# Shaping a nanobody against a RelE/ParE family toxin

An arginine stands among glutamates on a helical face of this target, a type II toxin-antitoxin system RelE/ParE family toxin from Eggerthellaceae. The binder is a nanobody, numbered sequentially rather than by an antibody scheme. All structures and binding effects here come from computation, not measurement.

Target: MASDCVVLESAREEVEGIVEYLLAVSDGPSAARSFLDSFEALLREIAANPSLHALSRLPEIAALGYRAAFMGRYAVLYFERDGRVFVAHVFHQRRDYARLV

Starting nanobody: QVQLVESGGSLVQPGGSLRLSCAASGRTFSTRPTGWFRQAPGKEREFVAAISWLTGSKNYADSAKGRFTLSRDNTKNTVYLQMNSLKPDDTAVYYCAASRRYLSFDNEEDYAYWGQGTQVTVSS

Predicted structure:
């Protein structure tokens, strides 16, 4: 079973921002906890089956070879290289779409 | 900010047990991974174990697995390190630390807040 899933710095920064936001706008930690639990579950899923998700439907992102997995209203962009999965981005589908132009 | 105070360091015989405590204060304490590093004389500081307050996930260095157990008490804002089957190689100053990142546990560079350290000595 593949257990090599590397969260690249760009994705780590995006996750940090999401967690910080959820902690700031919520009463208590439950929204941030739920997000991180979902993210960790997704990492296990794509580590075990990297080809489970199709290439991104966004042309610029697909051209870079990224696959997209969806986690509620968030999209997780990753690619596989040398038997390892690299998570490159985590963004809110609607709010972050414009940043991909 | 976060203040961290370690306690529980002592002299113990090989094979003995010891529980370290890390009491924390500050609003962000309850959301960031908190863990333990140690530094033996003449060596670089190394990761021992860490726990996420948000998810409860635990990570242990290979040298700690099977012998050390992390736990937490949310009502006291305290993380404990239960150390069993202690060996002379475990002799070190143990530091409690809190990460500035929510995902990473074992990279010392992610830890921004440090306690003063507590001495653990395992000797006959």
């Amino acid at each position: 079973m593949a257990s090599d899933c590397v969260v690249l710095e760009s994705a780590r920064e995006e996750v940090e921002g999401i967690v910080e936001y959820l902690l700031a706008v919520s009463d208590g930690p439950s929204a941030a906890r739920s997000f991180l639990d979902s993210f960790e579950a997704l990492l296990r899923e794509i580590a075990a089956n990297p080809s489970l998700h199709a290439l991104s439907r966004l042309p610029e992102i697909a051209a870079l070879g990224y696959r997209a997995a969806f986690m509620g209203r968030y999209a997780v962009l990753y690619f596989e290289r040398d038997g390892r999965v690299f998570v490159a981005h985590v963004f809110h589908q609607r709010r972050d779409y414009a940043r991909l132009v | 900010q976060v203040q961290l105070v370690e306690s529980g360091g002592s002299l113990v015989q090989p094979g003995g047990s010891l529980r370290l405590s890390c009491a924390a204060s500050g609003r962000t304490f309850s959301t960031r991974p908190t863990g333990w590093f140690r530094q033996a004389p003449g060596k670089e500081r190394e990761f021992v174990a860490a726990i996420s307050w948000l998810t409860g996930s635990k990570n242990y260095a290979d040298s700690a697995k099977g012998r050390f157990t992390l736990s937490r008490d949310n009502t006291k804002n305290t993380v404990y390190l239960q150390m069993n089957s202690l060996k002379p190689d475990d002799t070190a100053v143990y530091y409690c630390a809190a990460s500035r990142r929510y995902l990473s546990f074992d990279n010392e560079e992610d830890y921004a807040y440090w306690g003063q350290g507590t001495q653990v000595t395992v000797s006959s």

Each trial alters the incumbent, the best design so far. Substituted residues are always the binder's.

## Trial 1: R27->K + T55->A + S57->D + Y102->R

Q: Binder Y102 hydrogen-bonds to target E16 and E20 and lies against V19 and L23. T55 rests on target L36, S57 grazes E40, and R27 has no lasting partner. What's the predicted effect of substituting all four?

A: Negative. The variant has no reliable pose. Arginine may suit the nonpolar V19 and L23 less than a ring does, but no substitution is tested alone.

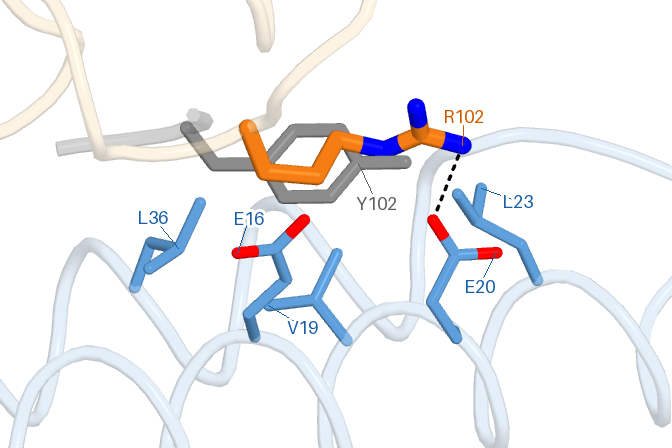
Y102->R near target E16, V19, E20 and L23, with the old side chain gray, the new one orange and target residues blue. Each close-up shows one of several predicted models, with close polar atoms joined by dashes; the description keeps to bonds found in a majority of the models.

## Trial 2: W53->R + R101->S + Y102->W + N107->E

Q: Binder R101 forms a salt bridge with target E9 and lies against E16 and the like-charged R12. Y102 covers target V19 and L23, while W53 and N107 lack stable contacts. What's the likely effect?

A: Likely a loss in binding. The complex cannot be modelled with confidence. Disturbing two neighboring CDR3 contact residues together may be the cause.

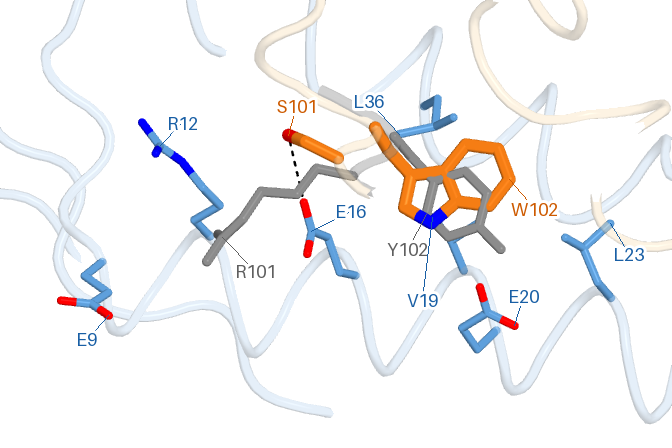
Y102->W and R101->S beside target E9, R12, E16, V19, E20 and L23.

## Trial 3: R100->N + R101->S + S104->T + D110->N

Q: Binder R101 and D110 form salt bridges with target E9 and R12, respectively. R100 brushes target E16, and S104 brushes R12. Is this variant worth synthesizing for tighter binding?

A: No, it is predicted to bind worse, and its placement is uncertain. The charges behind both salt bridges go, perhaps with nothing to compensate.

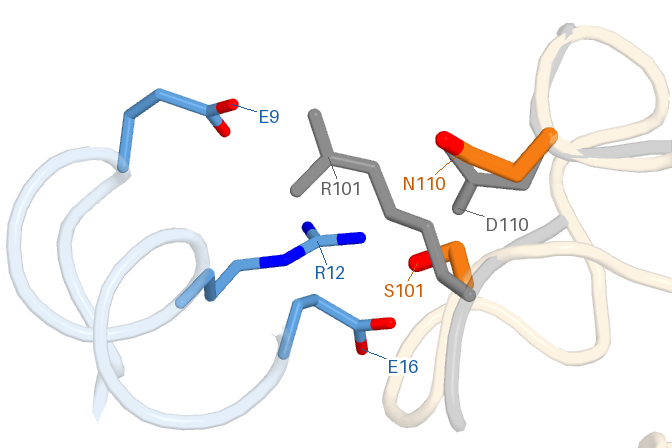
R101->S and D110->N laid onto the incumbent's pose, near target E9, R12 and E16.

## Trial 4: T31->F + R101->N + Y102->E + S104->D

Q: Binder T31 and Y102 lean on target L23, R101 pairs with E9, and S104 skims R12. Should I worry about these substitutions?

A: Yes, binding is predicted to worsen. No dependable pose emerges. Removing a positive charge and adding negative ones plausibly suits this glutamate-rich helix poorly.

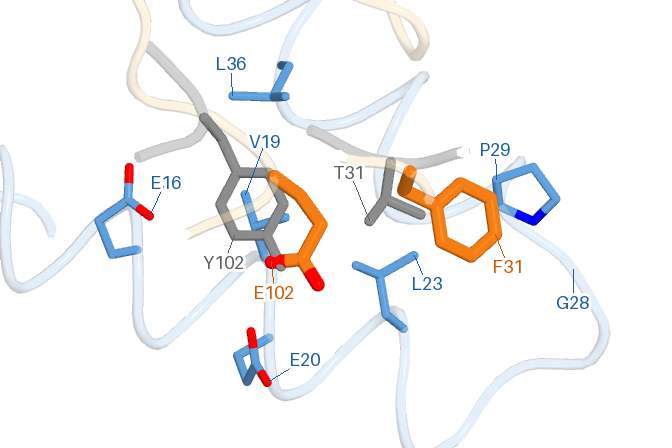
Y102->E and T31->F laid onto the incumbent's pose, near target E16, V19, E20, L23 and P29.

## Trial 5: R101->S + L103->G + S104->Y + D110->R

Q: Binder L103 nestles against target V15 and F39, R101 pairs with E9, and D110 pairs with R12, which S104 grazes. How is binding affected?

A: Negatively, by prediction, with no trustworthy pose. Glycine gives up a hydrophobic side chain, and R110 could repel target R12. Either might contribute.

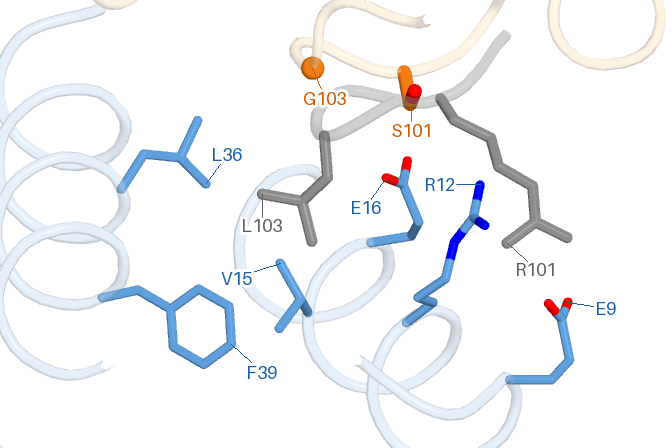
R101->S and L103->G laid onto the incumbent's pose, near target E9, R12, V15, E16 and F39.

## Trial 6: T31->F

Q: Binder T31, in CDR1, touches target L23. What's the predicted effect of phenylalanine here?

A: Negative. This substitution alone leaves the pose in doubt. A ring might seem a natural partner for leucine, but there may be too little room for it.

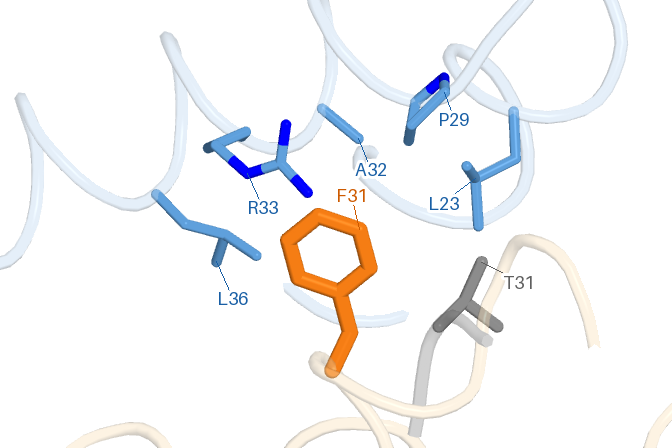
T31->F beside target L23, P29, A32, R33 and L36.

## Trial 7: T55->H + R101->H + F105->S + D110->N

Q: Binder T55 rests on target L36, R101 pairs with E9, D110 pairs with R12, and F105 has no regular partner. What's the likely effect?

A: Likely a large gain in binding, and this variant becomes the incumbent. H55, in CDR2, lies across target R33, L36 and E40 and hydrogen-bonds to D37 and E40. H101 hydrogen-bonds to target E13 and rests on E16. N110 sits against target R12, which S105 just reaches.

Elsewhere, binder R32 gains a salt bridge to target E16, and the L103 backbone bonds to R12. Histidine offers both a flat packing surface and hydrogen-bond donors, which may suit these acidic patches, though the gain belongs to the set as a whole.

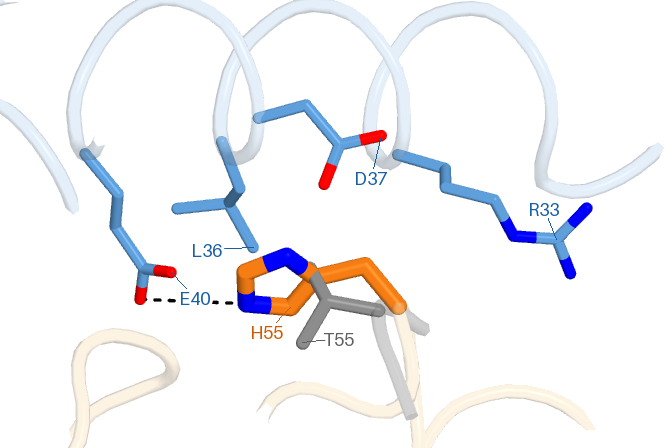
T55->H among target R33, L36, D37 and E40.

## Trial 8: R32->K + W53->R + H55->T + N110->D

Q: Binder R32 bridges to target E16 and E20, H55 bonds to D37 and E40, N110 touches R12, and W53 has no stable contact. Is this variant worth synthesizing?

A: Probably not; predicted binding is about unchanged, so the incumbent stays. K32, R53 and D110 hold no lasting contacts, and T55 packs without hydrogen bonds. Binder H101 loses its bond to target E13, as does L103 to R12. The contacts don't explain the even result, though one substitution could be offsetting the others.

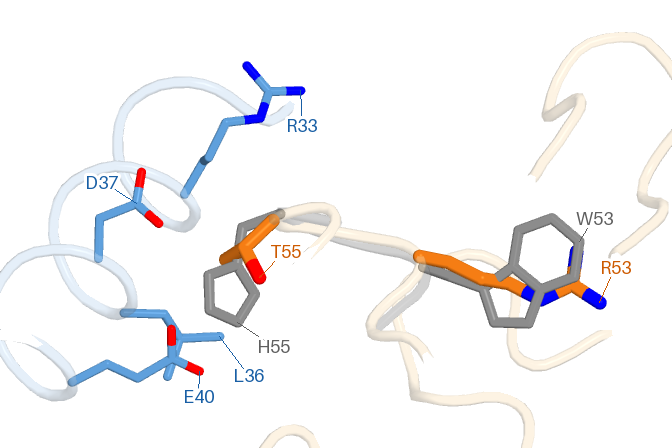
H55->T and W53->R, with target R33, L36, D37 and E40.

## Trial 9: W53->R

Q: Binder W53, in CDR2, makes no consistent contact with the target. Should I worry about arginine here?

A: No, it is predicted to enhance binding, and the substitution joins the incumbent. R53 makes no consistent contact either, so contacts cannot account for the gain. Long-range attraction to the acidic face or an effect on loop shape is possible.

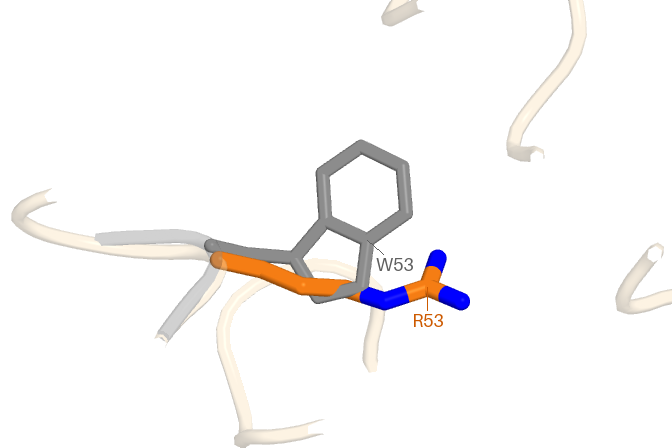
W53->R, with no target residue close enough to be drawn.

## Trial 10: H55->T + H101->S + S104->I + N110->D

Q: Binder H55 bonds to target D37 and E40, H101 bonds to E13, and S104 and N110 border R12. How is binding affected?

A: Negatively, by prediction. T55 keeps a bond to target E40 but not D37, S101 only grazes R12 and E16, and I104 and D110 find no stable partners. Binder L54 loses its packing on target R33, and L103 its backbone bond to R12. New packing of T31 on target L23 and L103 on V15 apparently cannot compensate.

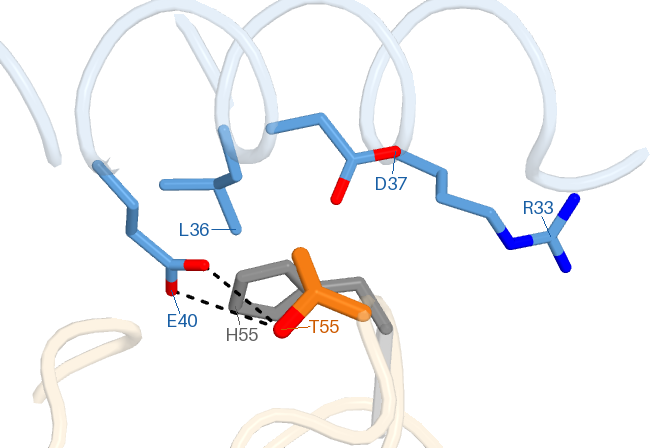
H55->T beside target R33, L36, D37 and E40.

## Trial 11: R32->K

Q: Binder R32, in CDR1, forms salt bridges with target E16 and E20. What's the predicted effect of lysine?

A: Neutral, and the incumbent keeps arginine. K32 pairs with target E16 only, which suggests that the reach to E20 is dispensable while a positive charge remains.

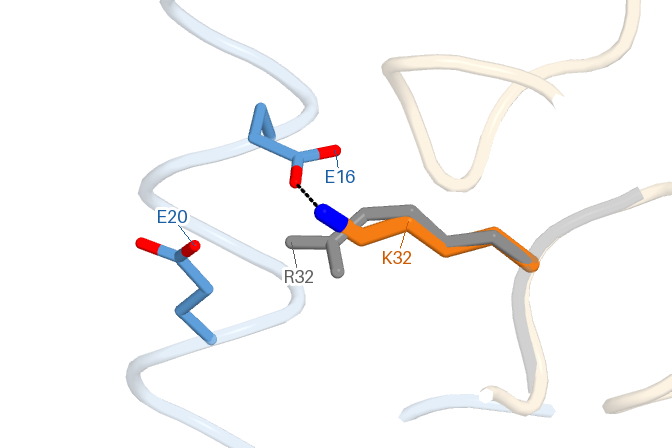
R32->K facing target E16 and E20.

## Trial 12: H55->T + H101->S + Y102->W + N110->D

Q: Binder H55 bonds to target D37 and E40, H101 bonds to E13, Y102 covers E16, V19 and L23, and N110 touches R12. What's the likely effect?

A: Likely a large loss in binding. W102 keeps the tyrosine's contacts and adds a hydrogen bond to target E20, while S101 bonds to R12 and D110 forms a salt bridge with it. However, T55 merely packs on target L36 and D37, and binder L103 trades its bond to R12 for packing on V15. The histidines' lost bonds may outweigh the additions.

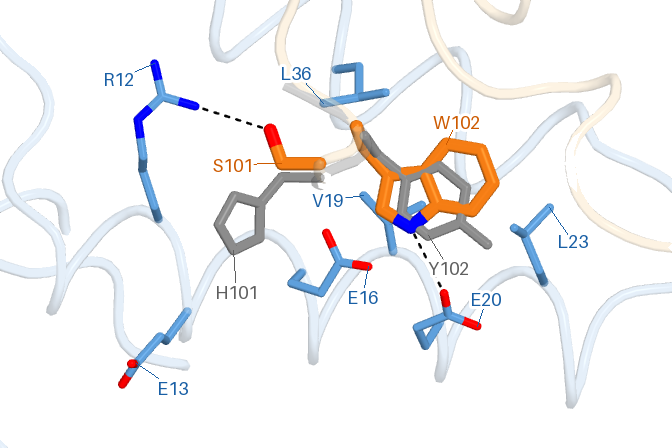
Y102->W and H101->S near target R12, E13, E16, V19, E20 and L23.

## Trial 13: R32->H + Y102->L + S104->R + D106->P

Q: Binder R32 pairs with target E16 and E20, Y102 covers V19 and L23, S104 skims R12, and D106 has no lasting partner. Is this variant worth synthesizing?

A: No, it is predicted to bind far worse, with no convincing pose. The lost charge at 32, the lost ring at 102, the added arginine or a proline constraining CDR3 could each be responsible.

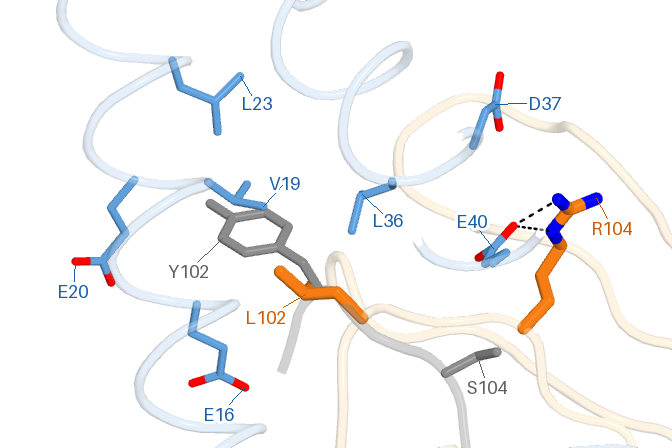
Y102->L and S104->R, with target E16, V19, E20, L23, D37 and E40.

## Trial 14: H101->S

Q: Binder H101 hydrogen-bonds to target E13 and rests on E16. Should I worry about serine here?

A: Yes, binding is predicted to worsen sharply. S101 bonds to target R12 instead, and binder L103 loses its backbone bond to R12 while gaining contact with V15. This single substitution shows that position 101 matters. Serine is probably too short to reach E13 and cover E16.

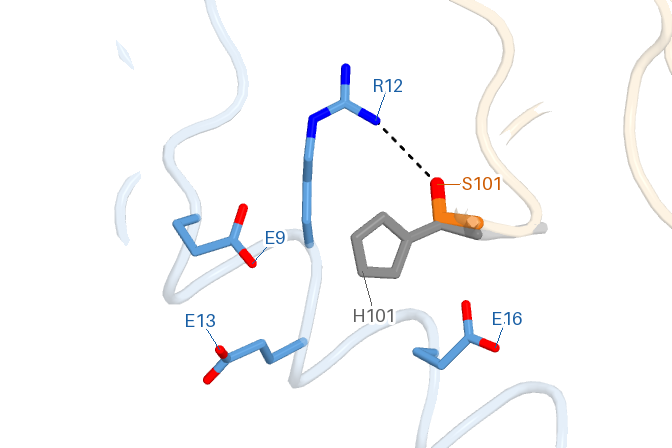
H101->S among target E9, R12, E13 and E16.

## Trial 15: H55->T + R100->N + S105->Y + N110->D

Q: Binder H55 bonds to target D37 and E40, R100 brushes E16, and S105 and N110 border R12. How is binding affected?

A: Very negatively, by prediction. T55 only packs on target L36 and D37, N100 still brushes E16, Y105 has no stable contact, and D110 forms a salt bridge with R12. Though unchanged, binder H101 loses its bond to target E13, and L103 stops packing on R12. The substitutions may unsettle CDR3 while loosening CDR2's hold.

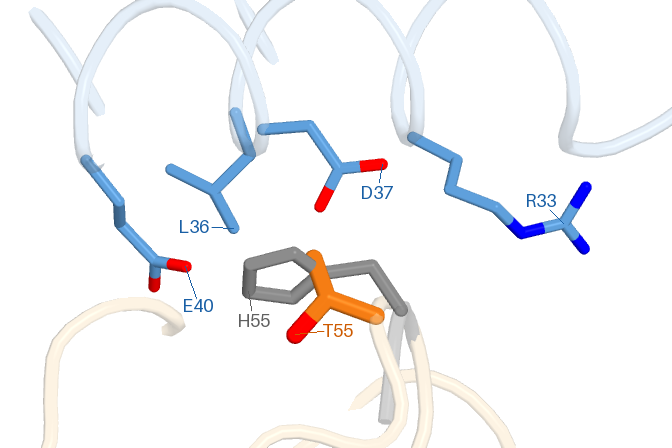
H55->T next to target R33, L36, D37 and E40.

## Trial 16: H101->K

Q: Binder H101 sits on target E16 and bonds to E13. What's the predicted effect of lysine?

A: Negative. K101 still touches target E16 but misses E13, and the pose shifts. Binder R32 loses its salt bridges and L54 its packing on target R33, while T31, L54 and L103 pick up L23, A32 and V15, respectively. Histidine's shape and bonding geometry seem to matter more here than positive charge.

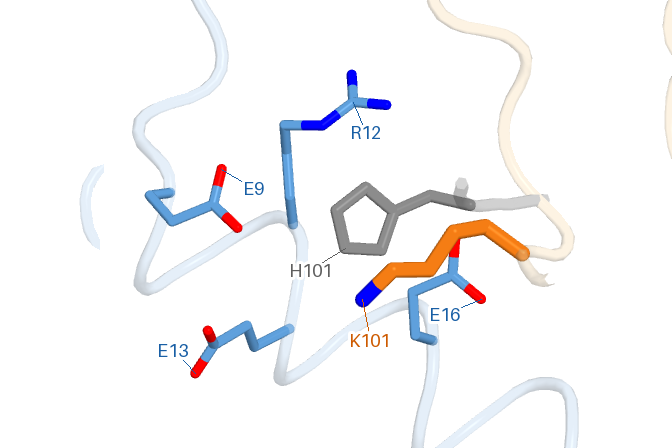
H101->K among target E9, R12, E13 and E16.

## What the target wants from a binder

The best design is the variant from trial 9, carrying W53->R + T55->H + R101->H + F105->S + D110->N. It is predicted to bind far better than the start, with moderate confidence in the modelled interface.

Final nanobody: QVQLVESGGSLVQPGGSLRLSCAASGRTFSTRPTGWFRQAPGKEREFVAAISRLHGSKNYADSAKGRFTLSRDNTKNTVYLQMNSLKPDDTAVYYCAASRHYLSSDNEENYAYWGQGTQVTVSS

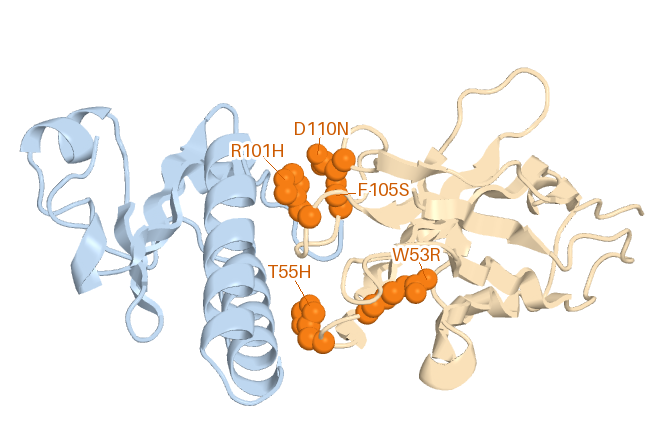
The final complex, with the target pale blue, the binder pale orange and side chains that differ from the start as orange spheres.

The predictions most clearly favor histidine at binder position 101, bonding to target E13 and resting on E16. Beside it, the aromatic Y102 covers target V19 and L23, and the hydrophobic L103 packs on V7, R12 and F39. Both also make backbone hydrogen bonds, to E16 and R12 respectively. Binder R32 supplies a positive charge for target E16 and E20, and lysine serves about as well.

In CDR2, binder L54 packs on target R33 and L36, H55 bonds to D37 and E40, and S57 bonds to E40. The predictions lean toward H55 and a neutral N110 against target R12, though neither is tested alone. They also favor arginine over tryptophan at 53, despite its lack of direct contact.

They argue against serine or lysine at 101 and, in the starting design, phenylalanine at 31. Nor do they reward chasing salt bridges: variants that restore the pairing of binder D110 with target R12 still fare far worse when the histidines' hydrogen bonds are lost.